# Antibody Fv variants against a P-II family nitrogen regulator

Target, a P-II family nitrogen regulator from an Acidobacteriota bacterium: MEAFMKLVKCIVRTHKADETTDALRQIDVSGVVVSQVKGRGRQTNPSVSYRCIEYRPRYRAQMMIDVVVPDHLVDEVVRVVMTTAGTGESGDGRVFVIPVEEAYSIRSCAWRPD

Starting Fv, numbered sequentially along each chain: VH: EVQLVESGGGLVQPGKSLKLSCEASGFIISWYITHWVRQAPGRGLESVAYIRSSEDETKYADAVKGRFTVSRDNAKNLLFLQMNILKSEDTAMYYCARLSIVESYWGQGTMVTVSS VL: DIQMTQSPSSLPASLGDRVTINCQASQDISRFLNWYQQKPGKAPKLLIYYASHLDDGVPSRFSGSGSGRDSSFTISSLESEDIGSYYCQQLRSSPYTFGPGTKLEIK

Co-folded model of the target and the binder:
Amino acid sequence: MEAFMKLVKCIVRTHKADETTDALRQIDVSGVVVSQVKGRGRQTNPSVSYRCIEYRPRYRAQMMIDVVVPDHLVDEVVRVVMTTAGTGESGDGRVFVIPVEEAYSIRSCAWRPD
Amino acid sequence: EVQLVESGGGLVQPGKSLKLSCEASGFIISWYITHWVRQAPGRGLESVAYIRSSEDETKYADAVKGRFTVSRDNAKNLLFLQMNILKSEDTAMYYCARLSIVESYWGQGTMVTVSS
Amino acid sequence: DIQMTQSPSSLPASLGDRVTINCQASQDISRFLNWYQQKPGKAPKLLIYYASHLDDGVPSRFSGSGSGRDSSFTISSLESEDIGSYYCQQLRSSPYTFGPGTKLEIK
Repeated sequence: MEAFMKLVKCIVRTHKADETTDALRQIDVSGVVVSQVKGRGRQTNPSVSYRCIEYRPRYRAQMMIDVVVPDHLVDEVVRVVMTTAGTGESGDGRVFVIPVEEAYSIRSCAWRPD
Repeated sequence: EVQLVESGGGLVQPGKSLKLSCEASGFIISWYITHWVRQAPGRGLESVAYIRSSEDETKYADAVKGRFTVSRDNAKNLLFLQMNILKSEDTAMYYCARLSIVESYWGQGTMVTVSS
Repeated sequence: DIQMTQSPSSLPASLGDRVTINCQASQDISRFLNWYQQKPGKAPKLLIYYASHLDDGVPSRFSGSGSGRDSSFTISSLESEDIGSYYCQQLRSSPYTFGPGTKLEIK
């Protein structure tokens, strides 16, 4: 059976994103996409101070890190993300492993790059 | 099970060349950064070279730049170290390794002795 | 290249001692630092990864700490099987350089 690709979608704390993406380079993946997002969990967001004003934002700024890898790399990618991004506290984020049905390279019009 | 097996070491005269090979099994070498690390007798570990998925991303220790070349044959799952203009200070056990911040895998090493 | 130093270079110790080995980097490496144990004639073995995480099967008497430029490795109570050489390695920037090593010996 052909190896299947997975999208590993990681929602992590903003200040952990650079370190996590740096660590992911050690797995030699073809590319990493990073997006700034805002998320809302079930727990109350903490208050923040800005110019001596305290308020509670409706959403928490988070970073989304997406990487597409073959099945055999998923466990290592998850280990790297959990190791580098985890603090042990609530609000650390979440990792989703999502099947990729098809992927195309825009430049080459190929079914899957590489 | 991940395994790395080095070969190609031996006794060689200064100024000559030697090519080391490393056969990887249990993983696809092209998805990982792979390394050559050496250890002179009685001395510490020294990174020699590394390579990642494209050969454009190679790095070398200063002591071997211009003399050593790391390369891969991804279809055969092999890592190579071409060593040219060998010097006595290149005498060492040479390890093939897959290293990351969460795992490390090492071969058994292959001994290179550079002596007249 | 990031230069790594270790102290001490040689460490005689008695069984049951608390042993500490220090490692310094020439620039900030955050927590991108691993610790290895090497027995004579053997390849290095990973003990601690990402500055403080124990690798699978590593006894809890081993620990690591540190971030930035300074890191340390500790054996809480030395056992006879702990004899060997210990190396730190930075994995922040290639080439992933090693410290010069610490030889741990029984007095």

All structures and binding outcomes here are computed predictions, not measurements.

## Light Y49F + L91E

Light Tyr49 rests on target Thr83, and the light Leu91 backbone hydrogen-bonds to target Gln26. Summary of the prediction: a setback. Both contacts survive, but heavy Ile101 loses its hydrogen bond to Gln26, perhaps disturbed by the new charge. The parent stays.

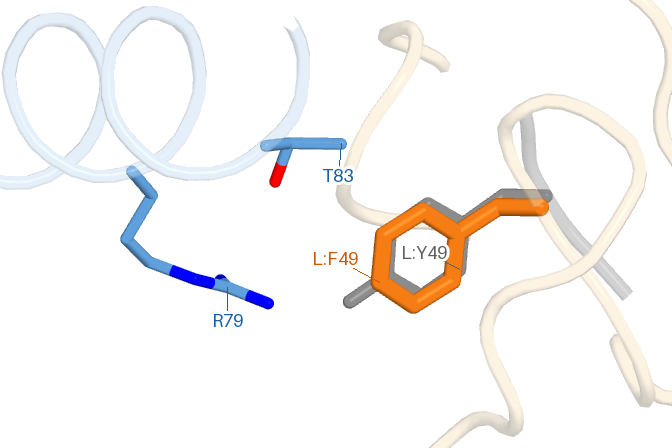
Light Y49F near target Arg79 and Thr83, with the old side chain gray, the new one orange and the target blue. Dashes in these pictures mark polar contacts in a single prediction; the description keeps to bonds found in a majority of the models.

## Heavy R98Q + light Y50Q

Heavy Arg98 forms a salt bridge with target Glu76. Light Tyr50 hydrogen-bonds to target Glu19 and lies against it, Thr83 and Thr84. As far as predicted binding goes, the pair is highly detrimental. No reliable binding arrangement emerges, possibly because glutamine supplies neither the charge nor the ring.

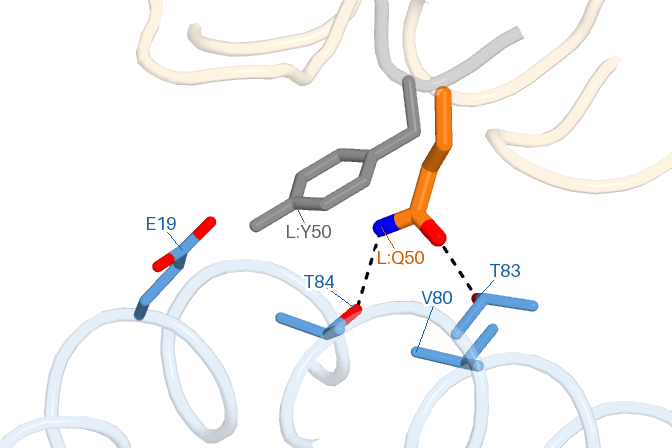
Light Y50Q with target Glu19, Val80, Thr83 and Thr84.

## Heavy I33T + R52K + E55G

Heavy Ile33 touches target Gln26, heavy Arg52 engages target Arg25 and forms a salt bridge with Asp28, and heavy Glu55 has no lasting contact. Bearing these substitutions, the binder has about the same predicted strength. Thr33 only grazes the target and Gly55 stays clear, but Lys52 keeps the bridge, which may be what matters. The parent stays.

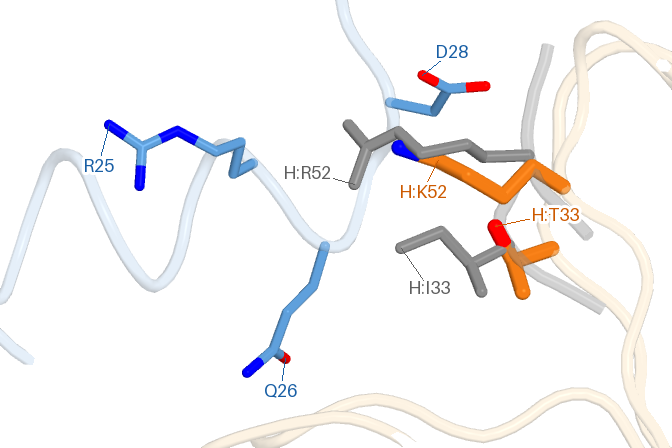
Heavy R52K and I33T with target Arg25, Gln26 and Asp28.

## Heavy Y32I + E103Y

Heavy Tyr32 touches target Leu73. Heavy Glu103 pairs with target Arg79 but sits near the like-charged Glu76. The variant is predicted to perform on par with the parent and is not kept. Ile32 still meets Leu73, while Tyr103 lies against Glu76 and Arg79, so the lost attraction and relieved repulsion may cancel.

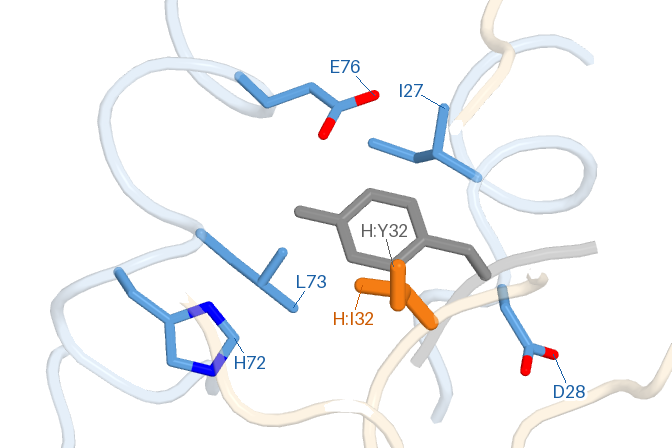
Heavy Y32I with target His72, Leu73 and Glu76.

## Heavy R52V + light F32Y + Y49G

Heavy Arg52 engages target Arg25 and Asp28, light Phe32 covers target Glu19 and Ala23, and light Tyr49 meets target Thr83. The computed verdict is an impaired binder. Light Tyr32 adds a hydrogen bond to the Ala23 backbone, but this apparently cannot offset the losses: Val52 touches Asp28 without a salt bridge, and Gly49 loses contact.

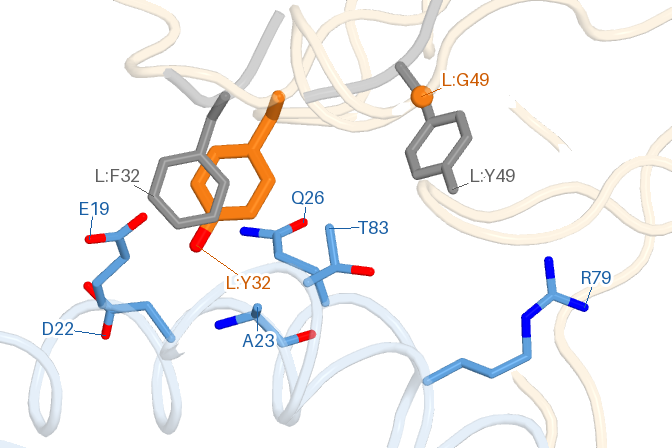
Light F32Y and Y49G with target Glu19, Ala23, Gln26 and Thr83.

## Heavy R52N + I101Y

Heavy Arg52 pairs with target Asp28, while heavy Ile101 contacts target Gln26 and bonds to it through the backbone. Against the parent, this variant likely loses on predicted binding by a wide margin. The complex cannot be modelled with confidence. The missing charge, crowding by tyrosine, or both could be responsible.

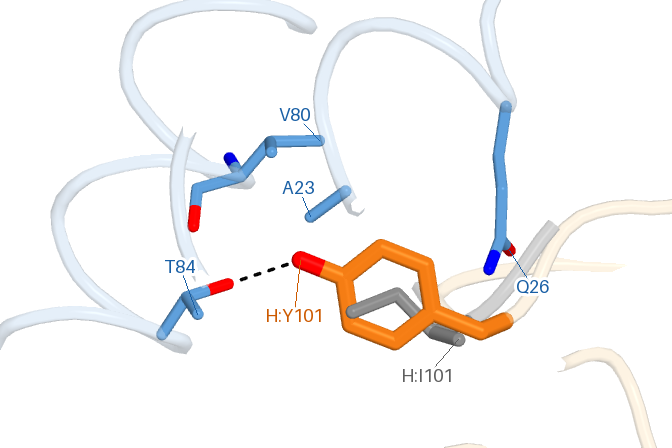
Heavy I101Y with target Ala23, Gln26, Val80 and Thr84.

## Heavy I101N + light H53L

Heavy Ile101 sits against target Gln26, and light His53 against target Thr83. In summary, the prediction is a setback. Both replacements keep those contacts, though light Tyr49 leaves Thr83. Polar asparagine may suit the site poorly, but the contacts offer no clear explanation.

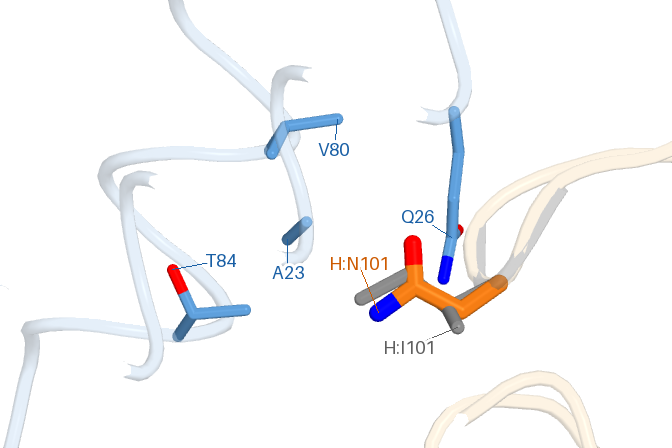
Heavy I101N with target Ala23, Gln26, Val80 and Thr84.

## Heavy I101Q + light Y50L + L91M

Heavy Ile101 and light Leu91 both bond to target Gln26, and light Tyr50 spans target Glu19, Thr83 and Thr84. For modelled binding, the combination is strongly detrimental. No dependable placement is found. Leucine cannot make tyrosine's hydrogen bond, and a polar residue at heavy 101 may add to the cost.

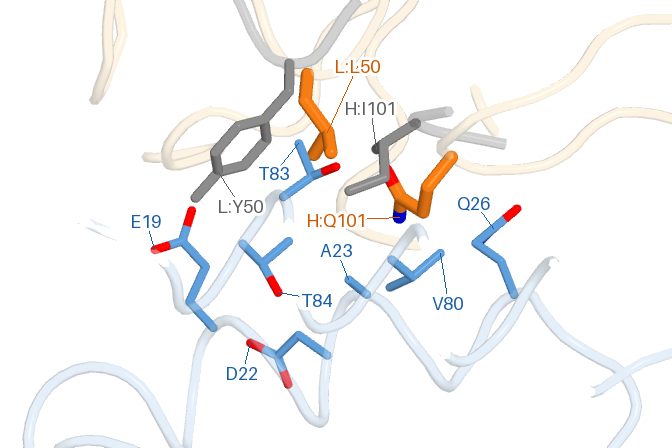
Heavy I101Q and light Y50L with target Glu19, Ala23, Gln26, Thr83 and Thr84.

## Heavy E103G + light S30W

Heavy Glu103 lies between target Arg79 and Glu76, and light Ser30 hydrogen-bonds to target Glu19. With these substitutions, the binder is predicted to bind more strongly and becomes the parent. Light Trp30 spreads over target Asp18, Glu19 and Asp22, while Gly103 has no steady partner. The broader coverage of this helix could help, as could removing a charge near Glu76.

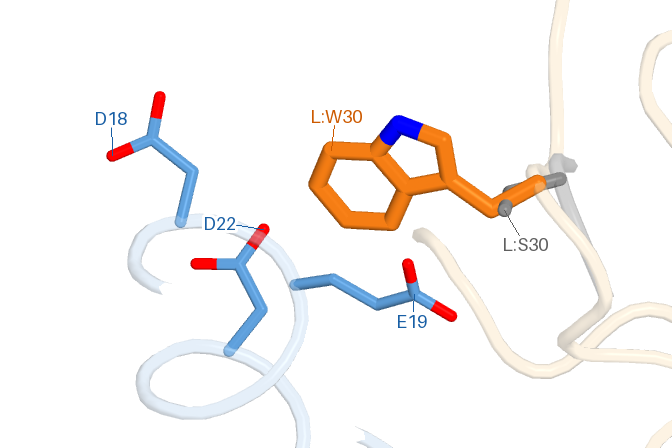
Light S30W with target Asp18, Glu19 and Asp22.

## Heavy W31M + Y32K + light F32K

Heavy Trp31 covers target Pro70, His72 and Leu73; heavy Tyr32 meets Leu73 and Glu76; light Phe32 covers Glu19, Asp22 and Ala23. The variant performs worse than the parent in the prediction. Met31 misses Leu73, while the heavy and light lysines form salt bridges with Glu76 and Asp22 respectively. These seem a poor exchange for three aromatic side chains.

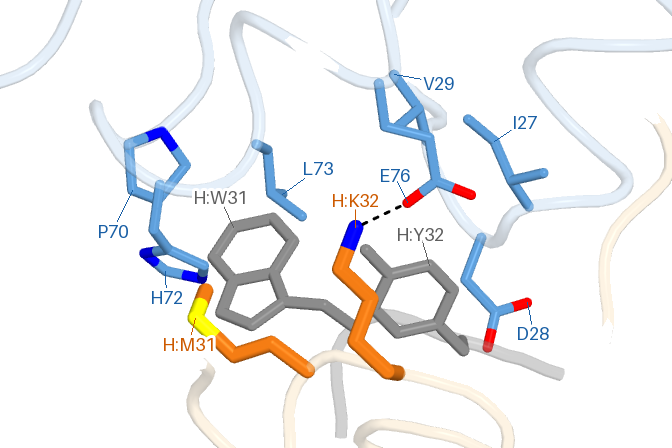
Heavy W31M and Y32K with target Pro70, His72, Leu73 and Glu76.

## Heavy R52K + S53K

Heavy Arg52 binds the target's Arg25 backbone and Asp28, and the heavy Ser53 backbone also bonds to Asp28. The predicted verdict is an equivalent binder, so the parent stays. Lys52 now only brushes Asp28, but Lys53 keeps the backbone bond and leans on that residue, perhaps compensating.

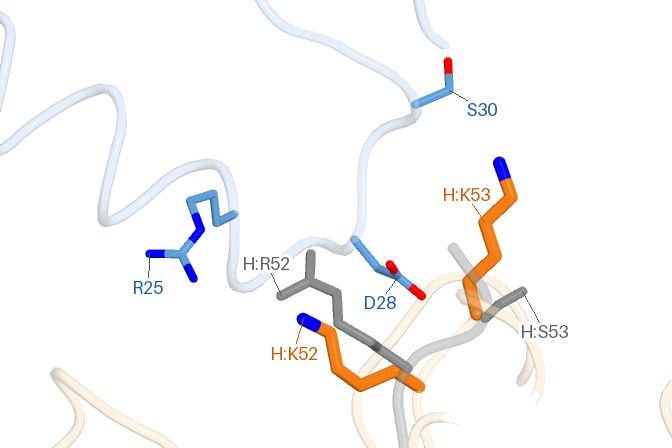
Heavy R52K and S53K with target Arg25, Asp28 and Ser30.

## Heavy S54P + R98Q + L99I

Heavy Ser54 hydrogen-bonds to target Asp28 through backbone and side chain, heavy Arg98 pairs with target Glu76, and heavy Leu99 has no regular partner. This variant likely loses to the parent on computed binding. Pro54 and Gln98 hardly reach the target, and Ile99 stays clear. Proline lacks both a hydroxyl and a backbone NH, which, with the lost salt bridge, plausibly explains the decline.

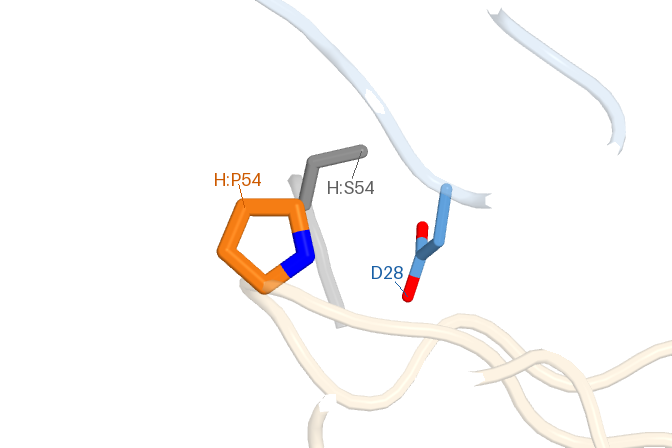
Heavy S54P with target Asp28.

## Heavy I101P + V102F + light L33V

Heavy Ile101 touches target Ala23 and Gln26. Heavy Val102 touches target Arg79, Val80 and Thr83, while light Leu33 has no steady contact. Summary of the modelled outcome: an improvement, and the new parent. Pro101 stays on Gln26 without the hydrogen bond, and Val33 stays clear. Phe102 keeps the backbone bond to Arg79 and reaches Ala23, Val80, Thr83 and Thr84. Its ring probably fills the space between two helices, while proline may stiffen the loop.

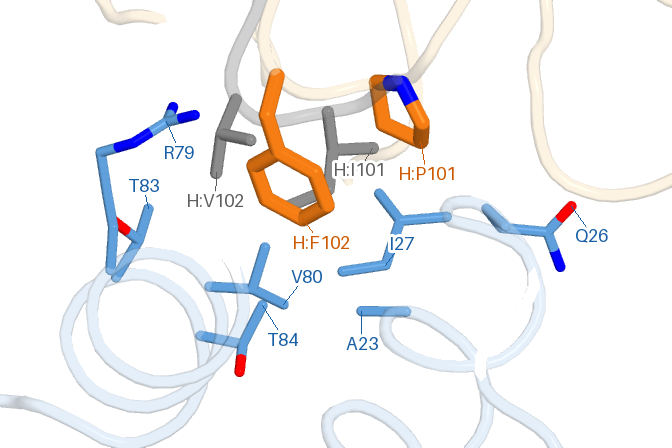
Heavy V102F and I101P with target Ala23, Gln26, Val80, Thr83 and Thr84.

## Heavy S30K + G103E + light Y96R

Heavy Ser30 and Gly103 make no lasting contact, and light Tyr96 hydrogen-bonds to target Gln26. As far as predicted binding goes, the set is beneficial and is carried forward. Arg96 bonds to both the backbone and side chain of Gln26. That seems the likeliest source of the gain, since Lys30 merely grazes target Asp28 and Glu103 returns beside the like-charged Glu76.

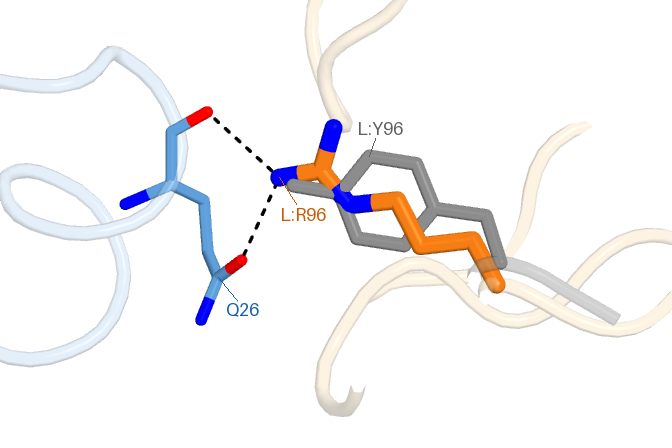
Light Y96R with target Gln26.

## Heavy P101I + F102V + light R96Y

Heavy Pro101 and light Arg96 engage target Gln26, while heavy Phe102 contacts target Ala23, Ile27, Val80, Thr83 and Thr84. Bearing these reversions, the binder is expected to bind far less strongly. Ile101 regains its hydrogen bond, but Val102 misses Ala23, Ile27 and Thr84, and Tyr96 scarcely meets Gln26. The three parent residues appear valuable as a group.

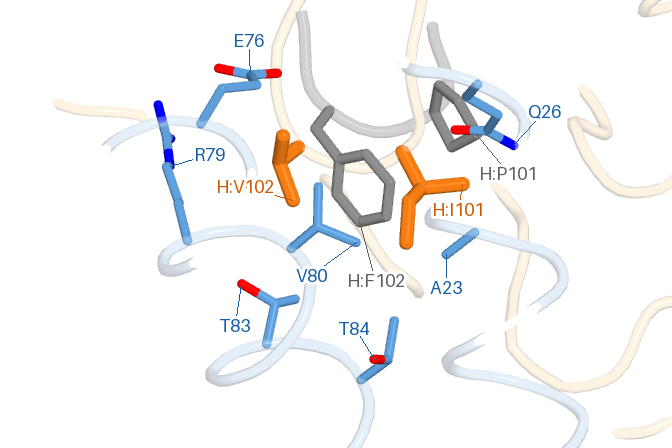
Heavy F102V and P101I with target Ala23, Gln26, Val80, Thr83 and Thr84.

## Heavy P101I + light W30S

Heavy Pro101 rests on target Gln26, and light Trp30 on target Asp18, Glu19 and Asp22. The variant is predicted to perform far worse than the parent. Ser30 only skims Glu19. Ile101 touches Ala23 and Gln26, while heavy Phe102 loses Ala23 and Ile27, suggesting that proline helps seat the neighboring ring.

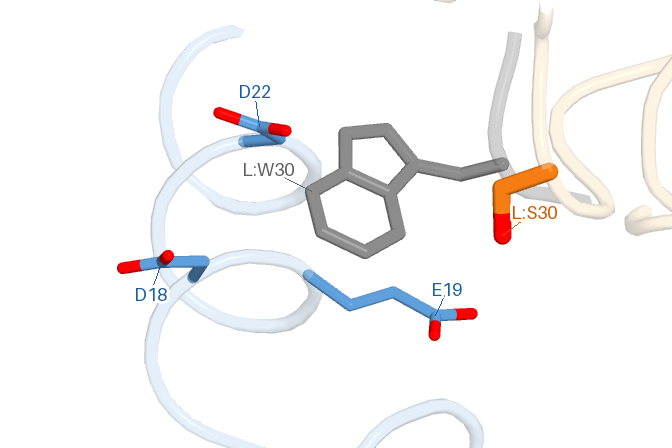
Light W30S with target Asp18, Glu19 and Asp22.

## Light Y50T + R96E

Light Tyr50 bonds to target Glu19 and covers Thr83 and Thr84, while light Arg96 holds target Gln26 twice. The computed verdict is a badly impaired binder. Thr50 retains only Thr83, and Glu96 loses the bond to the Gln26 backbone. Threonine is probably too short, and a carboxylate cannot donate a hydrogen bond to a carbonyl.

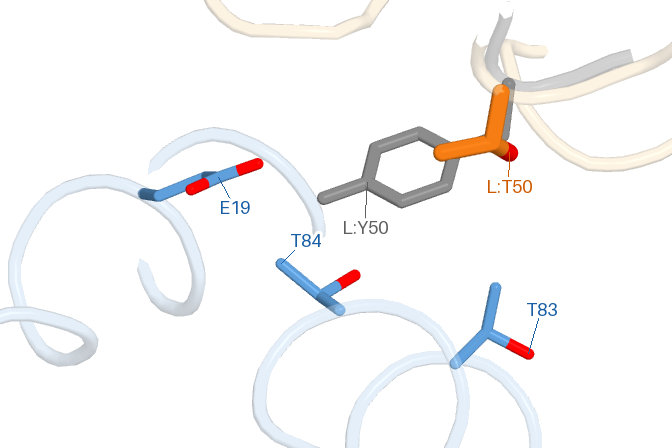
Light Y50T with target Glu19, Thr83 and Thr84.

## Heavy I33M + S100K + light R31Y

Heavy Ile33 touches target Gln26 and Asp28, and heavy Ser100 grazes Gln26 and Ile27. Light Arg31, near target Lys16, forms a salt bridge with Glu19 and bonds to the Thr84 backbone. Against the parent, the variant likely loses heavily on predicted binding. Met33 keeps only Asp28, and Tyr31 still hydrogen-bonds to Glu19 but lacks the salt bridge and Thr84 bond. A new bridge from Lys100 to target Glu76 apparently cannot compensate.

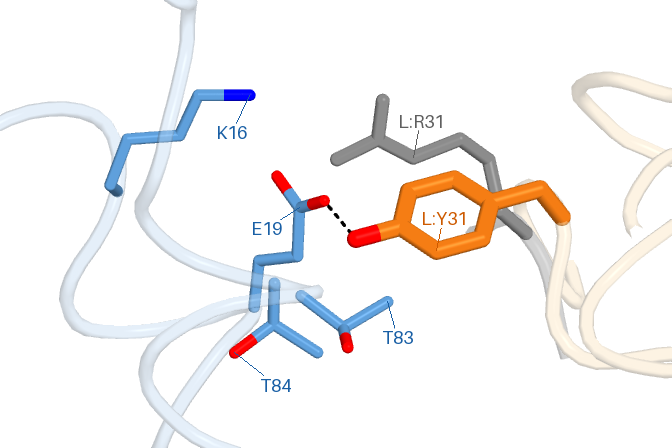
Light R31Y with target Lys16, Glu19, Thr83 and Thr84.

## The best design

The best design carries heavy S30K + I101P + V102F and light S30W + L33V + Y96R. It has a confidently modelled interface and is predicted to bind far better than the start.

Final sequence: VH: EVQLVESGGGLVQPGKSLKLSCEASGFIIKWYITHWVRQAPGRGLESVAYIRSSEDETKYADAVKGRFTVSRDNAKNLLFLQMNILKSEDTAMYYCARLSPFESYWGQGTMVTVSS VL: DIQMTQSPSSLPASLGDRVTINCQASQDIWRFVNWYQQKPGKAPKLLIYYASHLDDGVPSRFSGSGSGRDSSFTISSLESEDIGSYYCQQLRSSPRTFGPGTKLEIK

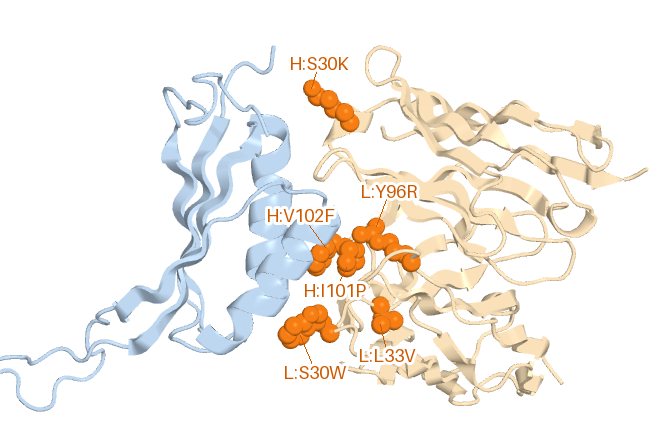
The final complex, with the target pale blue, the binder pale orange and side chains that differ from the start as orange spheres.

## What this target wants

Every variant changes several residues, so individual preferences are inferences. The predictions favor aromatic coverage of the target's helices: heavy Phe102 among Ala23, Ile27, Val80, Thr83 and Thr84, light Trp30 over Asp18, Glu19 and Asp22, and light Tyr50 linking Glu19 to the threonines. Light Phe32 near Ala23 and heavy Trp31 near Leu73 extend that coverage.

They also favor compact proline at heavy 101 and hydrogen-bond donors around target Gln26 and Asp28, notably light Arg96 and heavy Ser54. Positive charge suits light 31 opposite Glu19 and heavy 52 near Asp28. Heavy 103 appears tolerant.

The predictions argue against replacing light Tyr50 with a smaller residue, placing polar or bulky side chains at heavy 101, and introducing glutamate at light 91 or 96. New salt bridges do not appear to repay the loss of aromatic packing.